# Shaping a minibinder against a nucleotidyltransferase domain

The target is a nucleotidyltransferase domain-containing protein from the PVC group of bacteria. Its binding site combines the largely nonpolar face of a helix with a neighboring strand and loops that carry aspartates.

Target sequence: MSGARTVERRRAPQLARRYARALRAELAGQVRLITLYGSRARGDAHAGSDYDFLVVLDSPTQKERETVMATGAQLLLETDQLCTALVYSPEQWEQVQQSPLGWNILREGVEL

The 67-residue binder meets this site with its second and third helices.

Starting binder sequence: MSEKELFEEFEKKVEEYKKILKSISDDERLERLFERIKEKAEKSIGQPAEVWMELLESFVMRILKKK

All structures and effects on binding here are computed, not measured. Each step mutates the reference, meaning the best design so far, and is compared with it. Only an improvement is carried forward.

## The edge of the site and its acidic loops

Binder L30 only grazes the target's L77, and binder K66 its Q74. Do L30Y and K66E reduce predicted binding? Yes, they reduce it. Y30 finds no lasting contact, E66 merely brushes L77, and binder R29 loses its hydrogen bond to the L77 backbone. That loss may matter, but neither mutation can be singled out.

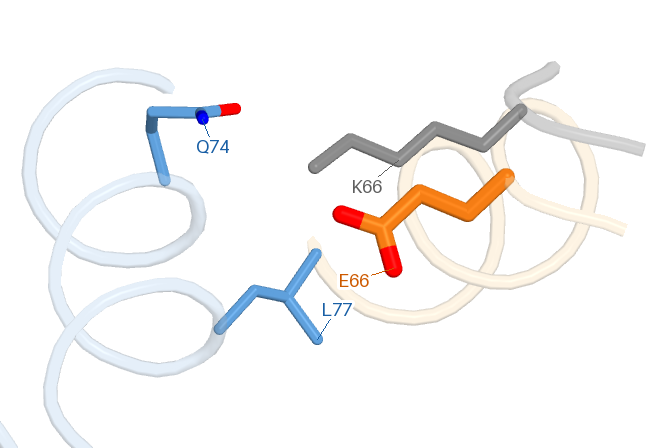
K66E near the target's Q74 and L77, with the old side chain gray, the new one orange and target residues blue. Throughout, dashed lines are the polar contacts of just the one model drawn; the text goes by what most predictions agree on, which may be fewer bonds.

Binder R36 forms a salt bridge with the target's D50, hydrogen-bonds to the backbone of D80 and rests against L82. Does R36F cost us anything in predicted binding? Yes, a great deal, and the binder can no longer be placed reliably. Phenylalanine offers neither a charge nor a side-chain hydrogen bond donor, which these acidic loops probably need.

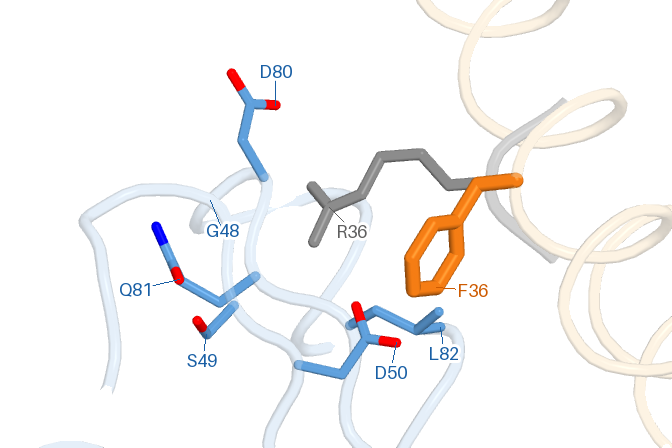
R36F, laid onto the reference pose, near the target's D50, D80 and L82.

Binder K40 pairs with the target's D50 and D52 and lies against L82 and T84, while binder V51 touches M69. Do K40L and V51F render the binder less effective in the model? Yes, far less, and no dependable bound arrangement emerges. Removing a positive charge beside aspartates could explain this, as could crowding from the new ring.

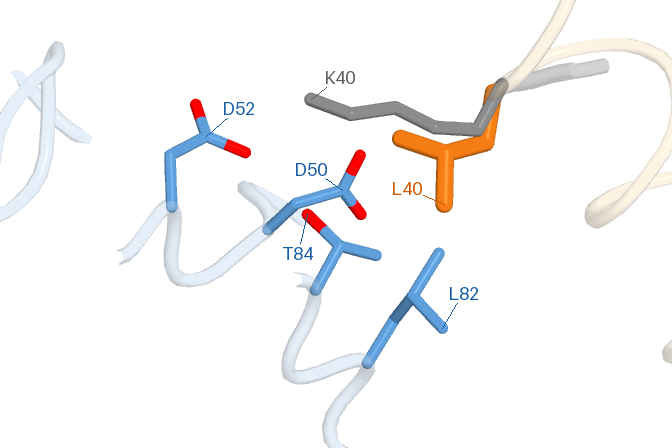
K40L, laid onto the reference pose, near the target's D50, D52, L82 and T84.

## Along the target's helix toward L76 and L77

Binder Q47 has no stable target contact. Binder R62 lies across the target's A70, A73, Q74 and L77 and hydrogen-bonds to the A70 backbone. Do Q47A and R62K reduce predicted binding? No, they increase it, and both enter the reference. A47 stays off the target, while K62 covers the same residues as arginine without the hydrogen bond. Elsewhere, binder W52 gains contact with the target's L82, and binder R36 loses its bridge to D50. A long side chain lying along the helix seems sufficient at 62, though the contacts do not explain the gain.

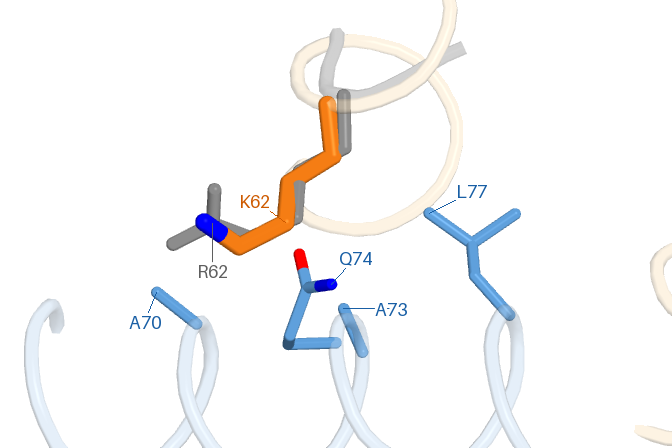
R62K beside the target's A70, A73, Q74 and L77.

Binder L33 sits against the target's L76 and D80. Does L33T cost us anything in predicted binding? Yes, binding is lost. T33 keeps L76 but no longer reaches D80, and binder W52, L55 and I63 each lose contact with part of the site. Threonine is probably too short to span this spot, and its branching close to the backbone suits a helix poorly.

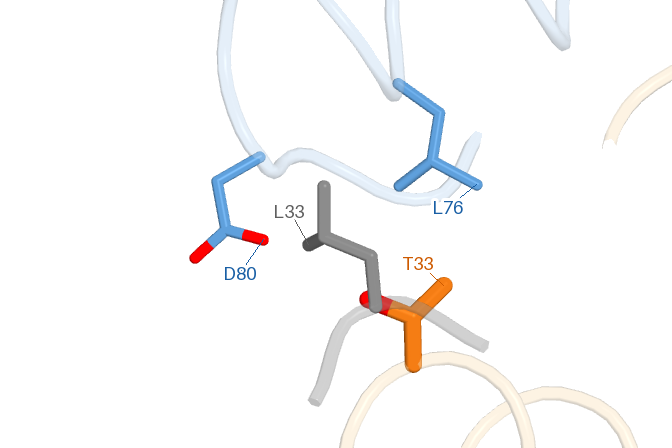
L33T beside the target's L76 and D80.

On helix 3, binder S58 touches the target's M69, and binder F59 covers L76 and L77. Do S58N and F59L render the binder less effective in the model? Yes, much less. N58 adds the target's A70 and L59 adds A73, but binder R29 loses its links to L77 and D80. The replacements may shift how the helices sit, so touching more residues need not mean a better fit.

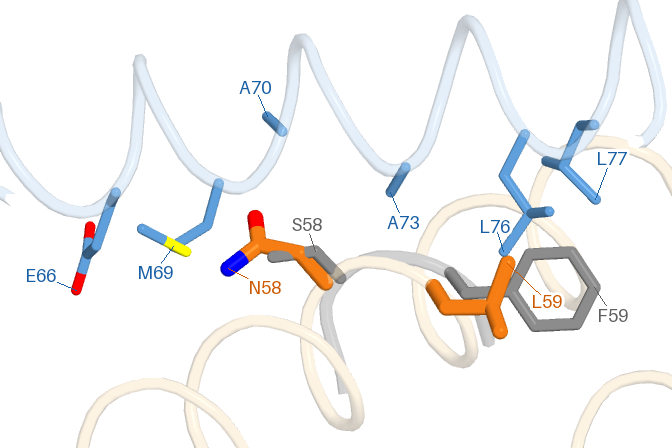
S58N and F59L beside the target's M69, A70, A73, L76 and L77.

Binder K40 now bridges to the target's D50 and leans on L82, while binder K62 lies along the target's helix. Do K40F and K62V reduce predicted binding? Yes, sharply, leaving the binder's placement uncertain. Both long, charged side chains give way to hydrophobic ones. The result fits a need for charge at 40, for reach at 62, or for both.

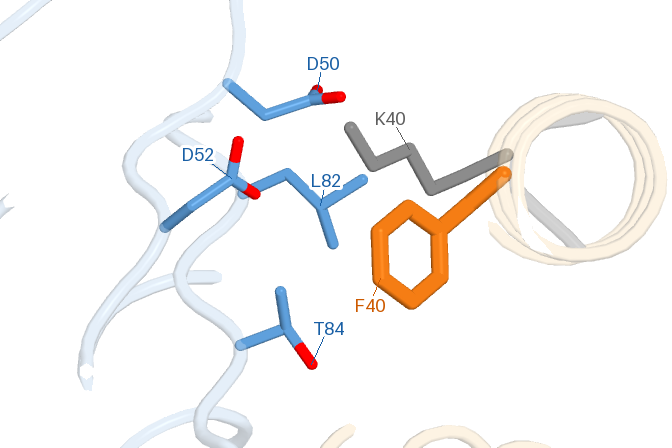
K40F, laid onto the reference pose, near the target's D50, D52, L82 and T84.

Binder L33 still rests on the target's L76 and D80, and binder P48 makes no consistent contact. Do L33Q and P48E cost us anything in predicted binding? No, the design gains binding, and both join the reference. Q33 keeps its contact with L76 and hydrogen-bonds to the L76 backbone and to D80. Binder R36 takes over from R29 in forming a salt bridge with D80. Glutamine seems to supply both the reach threonine lacked and a polar tip, although E48, still without a regular partner, may also contribute.

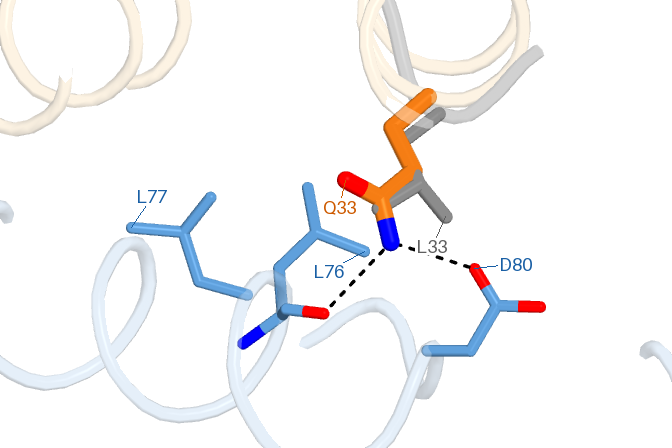
L33Q beside the target's L76, L77 and D80.

## The middle of the helical face

Binder K40 holds the target's D50 and L82, and binder K62 spans A70, A73, Q74 and L77. Do K40V and K62Q render the binder less effective in the model? Yes, far less. V40 hardly reaches D50, and Q62 only skims the patch that lysine covered. Shorter, neutral side chains appear to loosen both ends of this grip, though their shares cannot be separated.

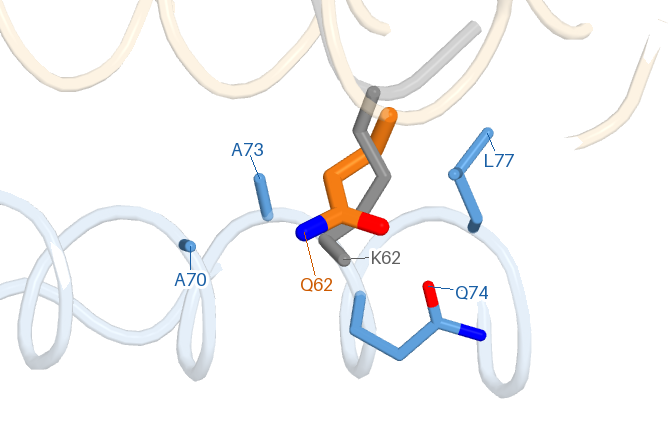
K62Q beside the target's A70, A73, Q74 and L77.

Binder L55 rests on the target's A73, and binder I63 on L77. Do L55M and I63L reduce predicted binding? Yes, greatly. L63 keeps L77, and M55 spreads over M69, G72, A73 and L82. Binder S58 loses M69, and binder R36 trades its D80 salt bridge for one with D50. The longer methionine may disturb the fit, but the change at 63 could also be responsible.

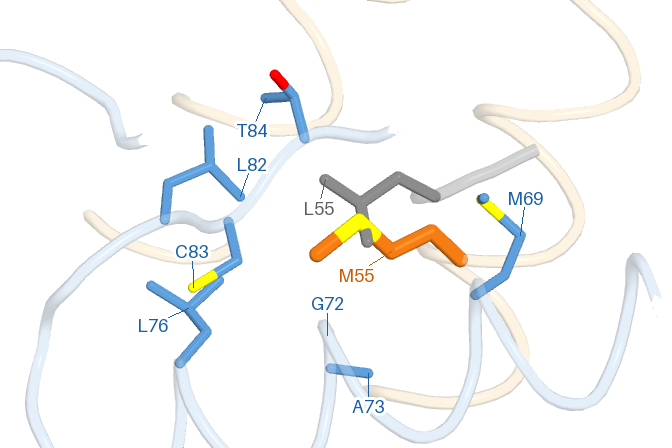
L55M among the target's M69, G72, A73 and L82.

Binder K62 covers the target's helix from A70 to L77. Does K62N, on its own, cost us anything in predicted binding? Yes, binding is lost. N62 hydrogen-bonds to the A70 backbone, as the original arginine did, but gives up the broad side-chain contact. Binder R36 also loses its salt bridge with D80. Length, perhaps together with positive charge, seems to count for more here than that hydrogen bond.

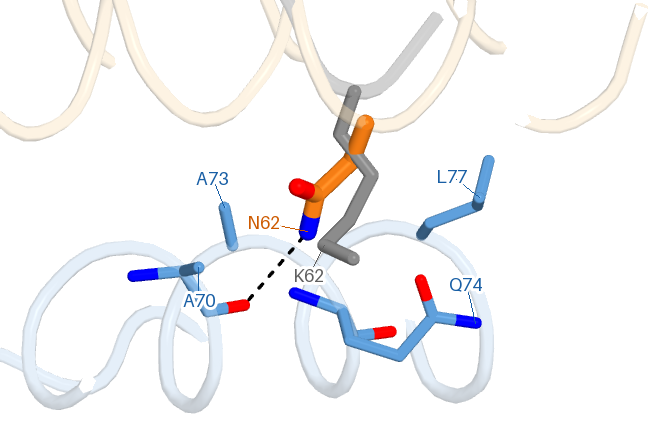
K62N beside the target's A70, A73, Q74 and L77.

## Around M69 and the neighboring surface

Binder R29 hydrogen-bonds to the backbone of the target's L77, while binder V51 lightly brushes M69, A85 and L86. Do R29D and V51I render the binder less effective in the model? Yes, much less. D29 makes no lasting contact, although binder R32 now pairs with the target's D80, and I51 presses against M69. A negative charge near D80 may be unwelcome, and the extra bulk at 51 may hold the binder away.

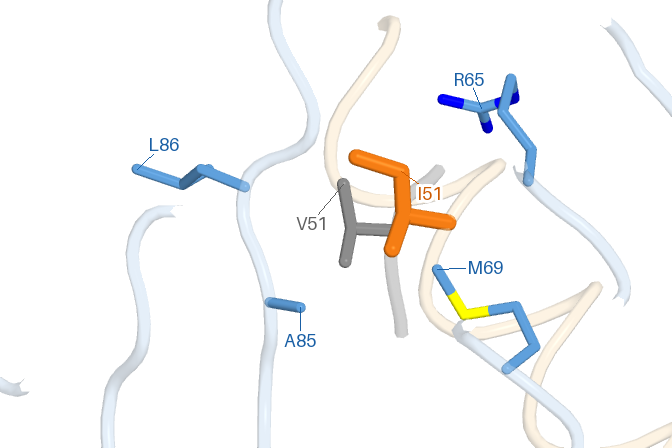
V51I near the target's R65, M69, A85 and L86.

Binder E54 and S58 both lean on the target's M69. Do E54Q and S58N reduce predicted binding? Yes, by a large margin. Q54 keeps only a faint contact with M69, while N58 touches M69 and A70. Both designs containing N58 fare badly, which suggests that a small serine fits better. Losing a negative charge near the target's R65 could matter too.

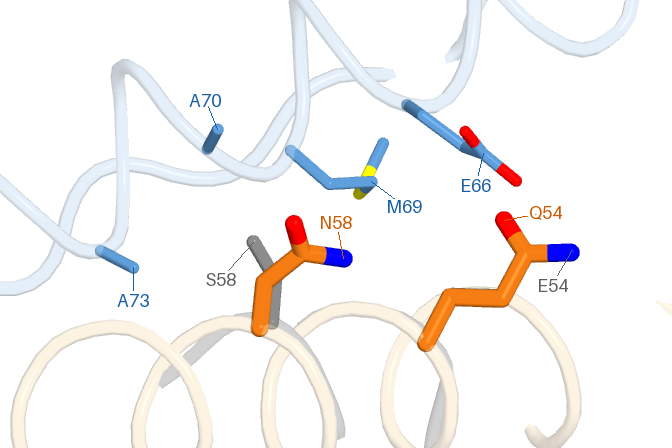
E54Q and S58N near the target's E66, M69, A70 and A73.

Binder Q33 hydrogen-bonds to the target's L76 backbone and D80, and binder L55 touches A73. Do Q33R and L55F cost us anything in predicted binding? Yes, a great deal. R33 forms a salt bridge with D80 but drops the L76 hydrogen bond, and binder R36 switches its salt bridge from D80 to D50. F55 extends over M69, G72, A73, L82 and T84. The arginines may compete for D80, or the ring may be too bulky for this surface.

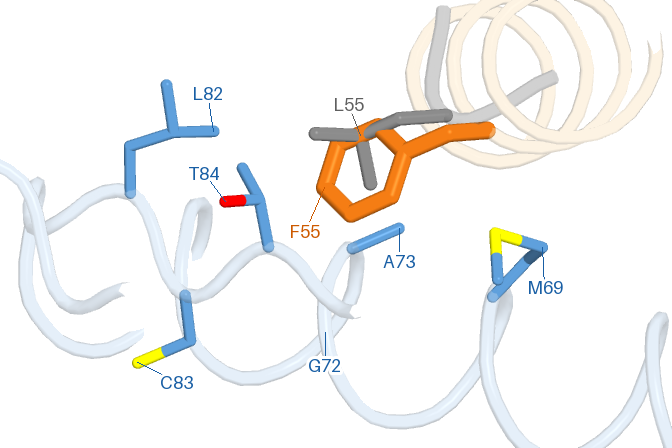
L55F among the target's M69, G72, A73, L82 and T84.

Binder R29 still reaches the backbone of the target's L77, and binder L55 sits on A73. Do R29H and L55Y render the binder less effective in the model? Yes, far less. H29 hydrogen-bonds to D80 instead. Y55 touches M69, G72, A73 and L82 and hydrogen-bonds to the backbones of G72 and C83. These added contacts do not explain the loss. Every replacement at 55 accompanies a large decline, hinting that leucine fits best, but none is tested alone.

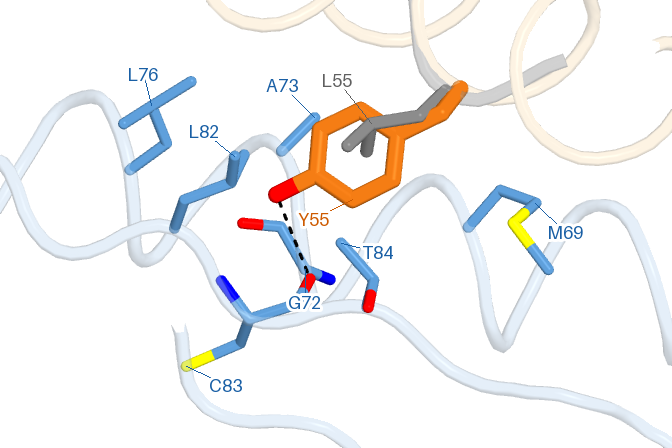
L55Y among the target's M69, G72, A73, L82 and C83.

Binder F59 covers the target's L76 and L77, with binder I63 also on L77. Do F59M and I63M reduce predicted binding? Yes, steeply. M63 keeps L77, but M59 touches only L76. Binder R36 loses its hold on D80, and binder I37 comes off L76. Flexible methionines may support this region less well than a rigid ring and a branched side chain.

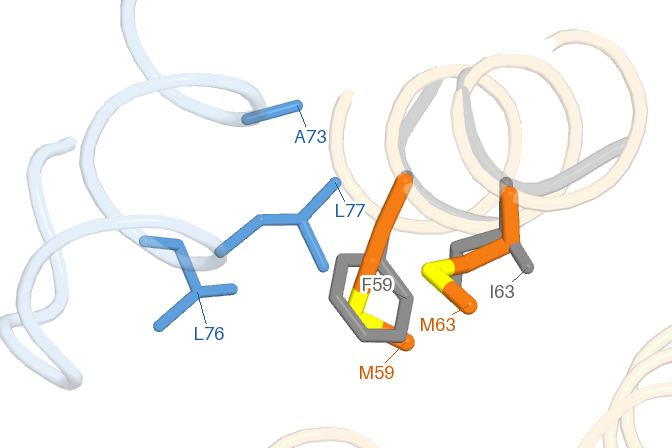
F59M and I63M beside the target's A73, L76 and L77.

Binder V51 makes only glancing contact with the target's M69, A85 and L86. Does V51A cost us anything in predicted binding? No, it gains a great deal and becomes the reference. A51 itself just skims those residues and T84, but other binder residues engage: E48 hydrogen-bonds to the target's Y37, R36 meets L82 and K40 lies against D50. The smaller side chain probably lets the binder settle closer, consistent with the poor showing of the designs carrying F51 or I51.

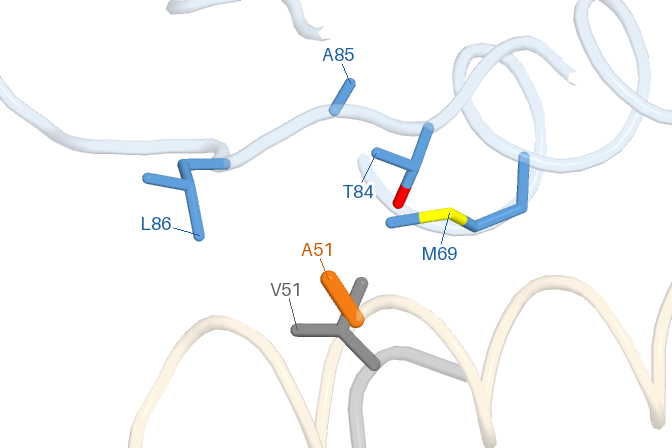
V51A near the target's M69, T84, A85 and L86.

## What this target wants from a binder

The best design carries L33Q, Q47A, P48E, V51A and R62K. It has a confidently modelled interface and is predicted to bind far better than the start.

Final binder sequence: MSEKELFEEFEKKVEEYKKILKSISDDERLERQFERIKEKAEKSIGAEAEAWMELLESFVMKILKKK

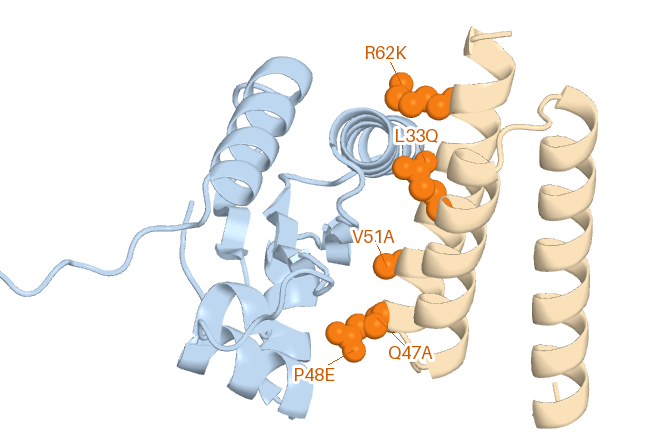
The final complex, with the target pale blue, the binder pale orange and side chains that differ from the start as orange spheres.

On helix 2, the predictions favor long, positive side chains facing the acidic loops: binder R36 for the target's D80 and binder K40 for D50, both also lying against L82. Binder Q33 supplies hydrogen bonds where the target's L76 meets D80, and binder I37 adds nonpolar contact with L76.

On helix 3, they favor a close fit. Binder A51 and S58 are small, L55 rests on the target's G72 and A73, and the F59 ring covers L76 and L77. Binder W52 lies over the target's D50, L82 and T84, and the long binder K62 follows the helix from A70 to L77. At the rim, binder E48 hydrogen-bonds to the target's Y37, and binder E54 pairs with R65.

The predictions argue against hydrophobic replacements at binder positions 36 and 40, short side chains at 33 and 62, and added bulk at 51, 55 or 58. They also favor keeping R29, F59 and I63. The evidence is most direct at 33, 36, 51 and 62, where single mutations isolate the effect, and the other preferences remain more tentative.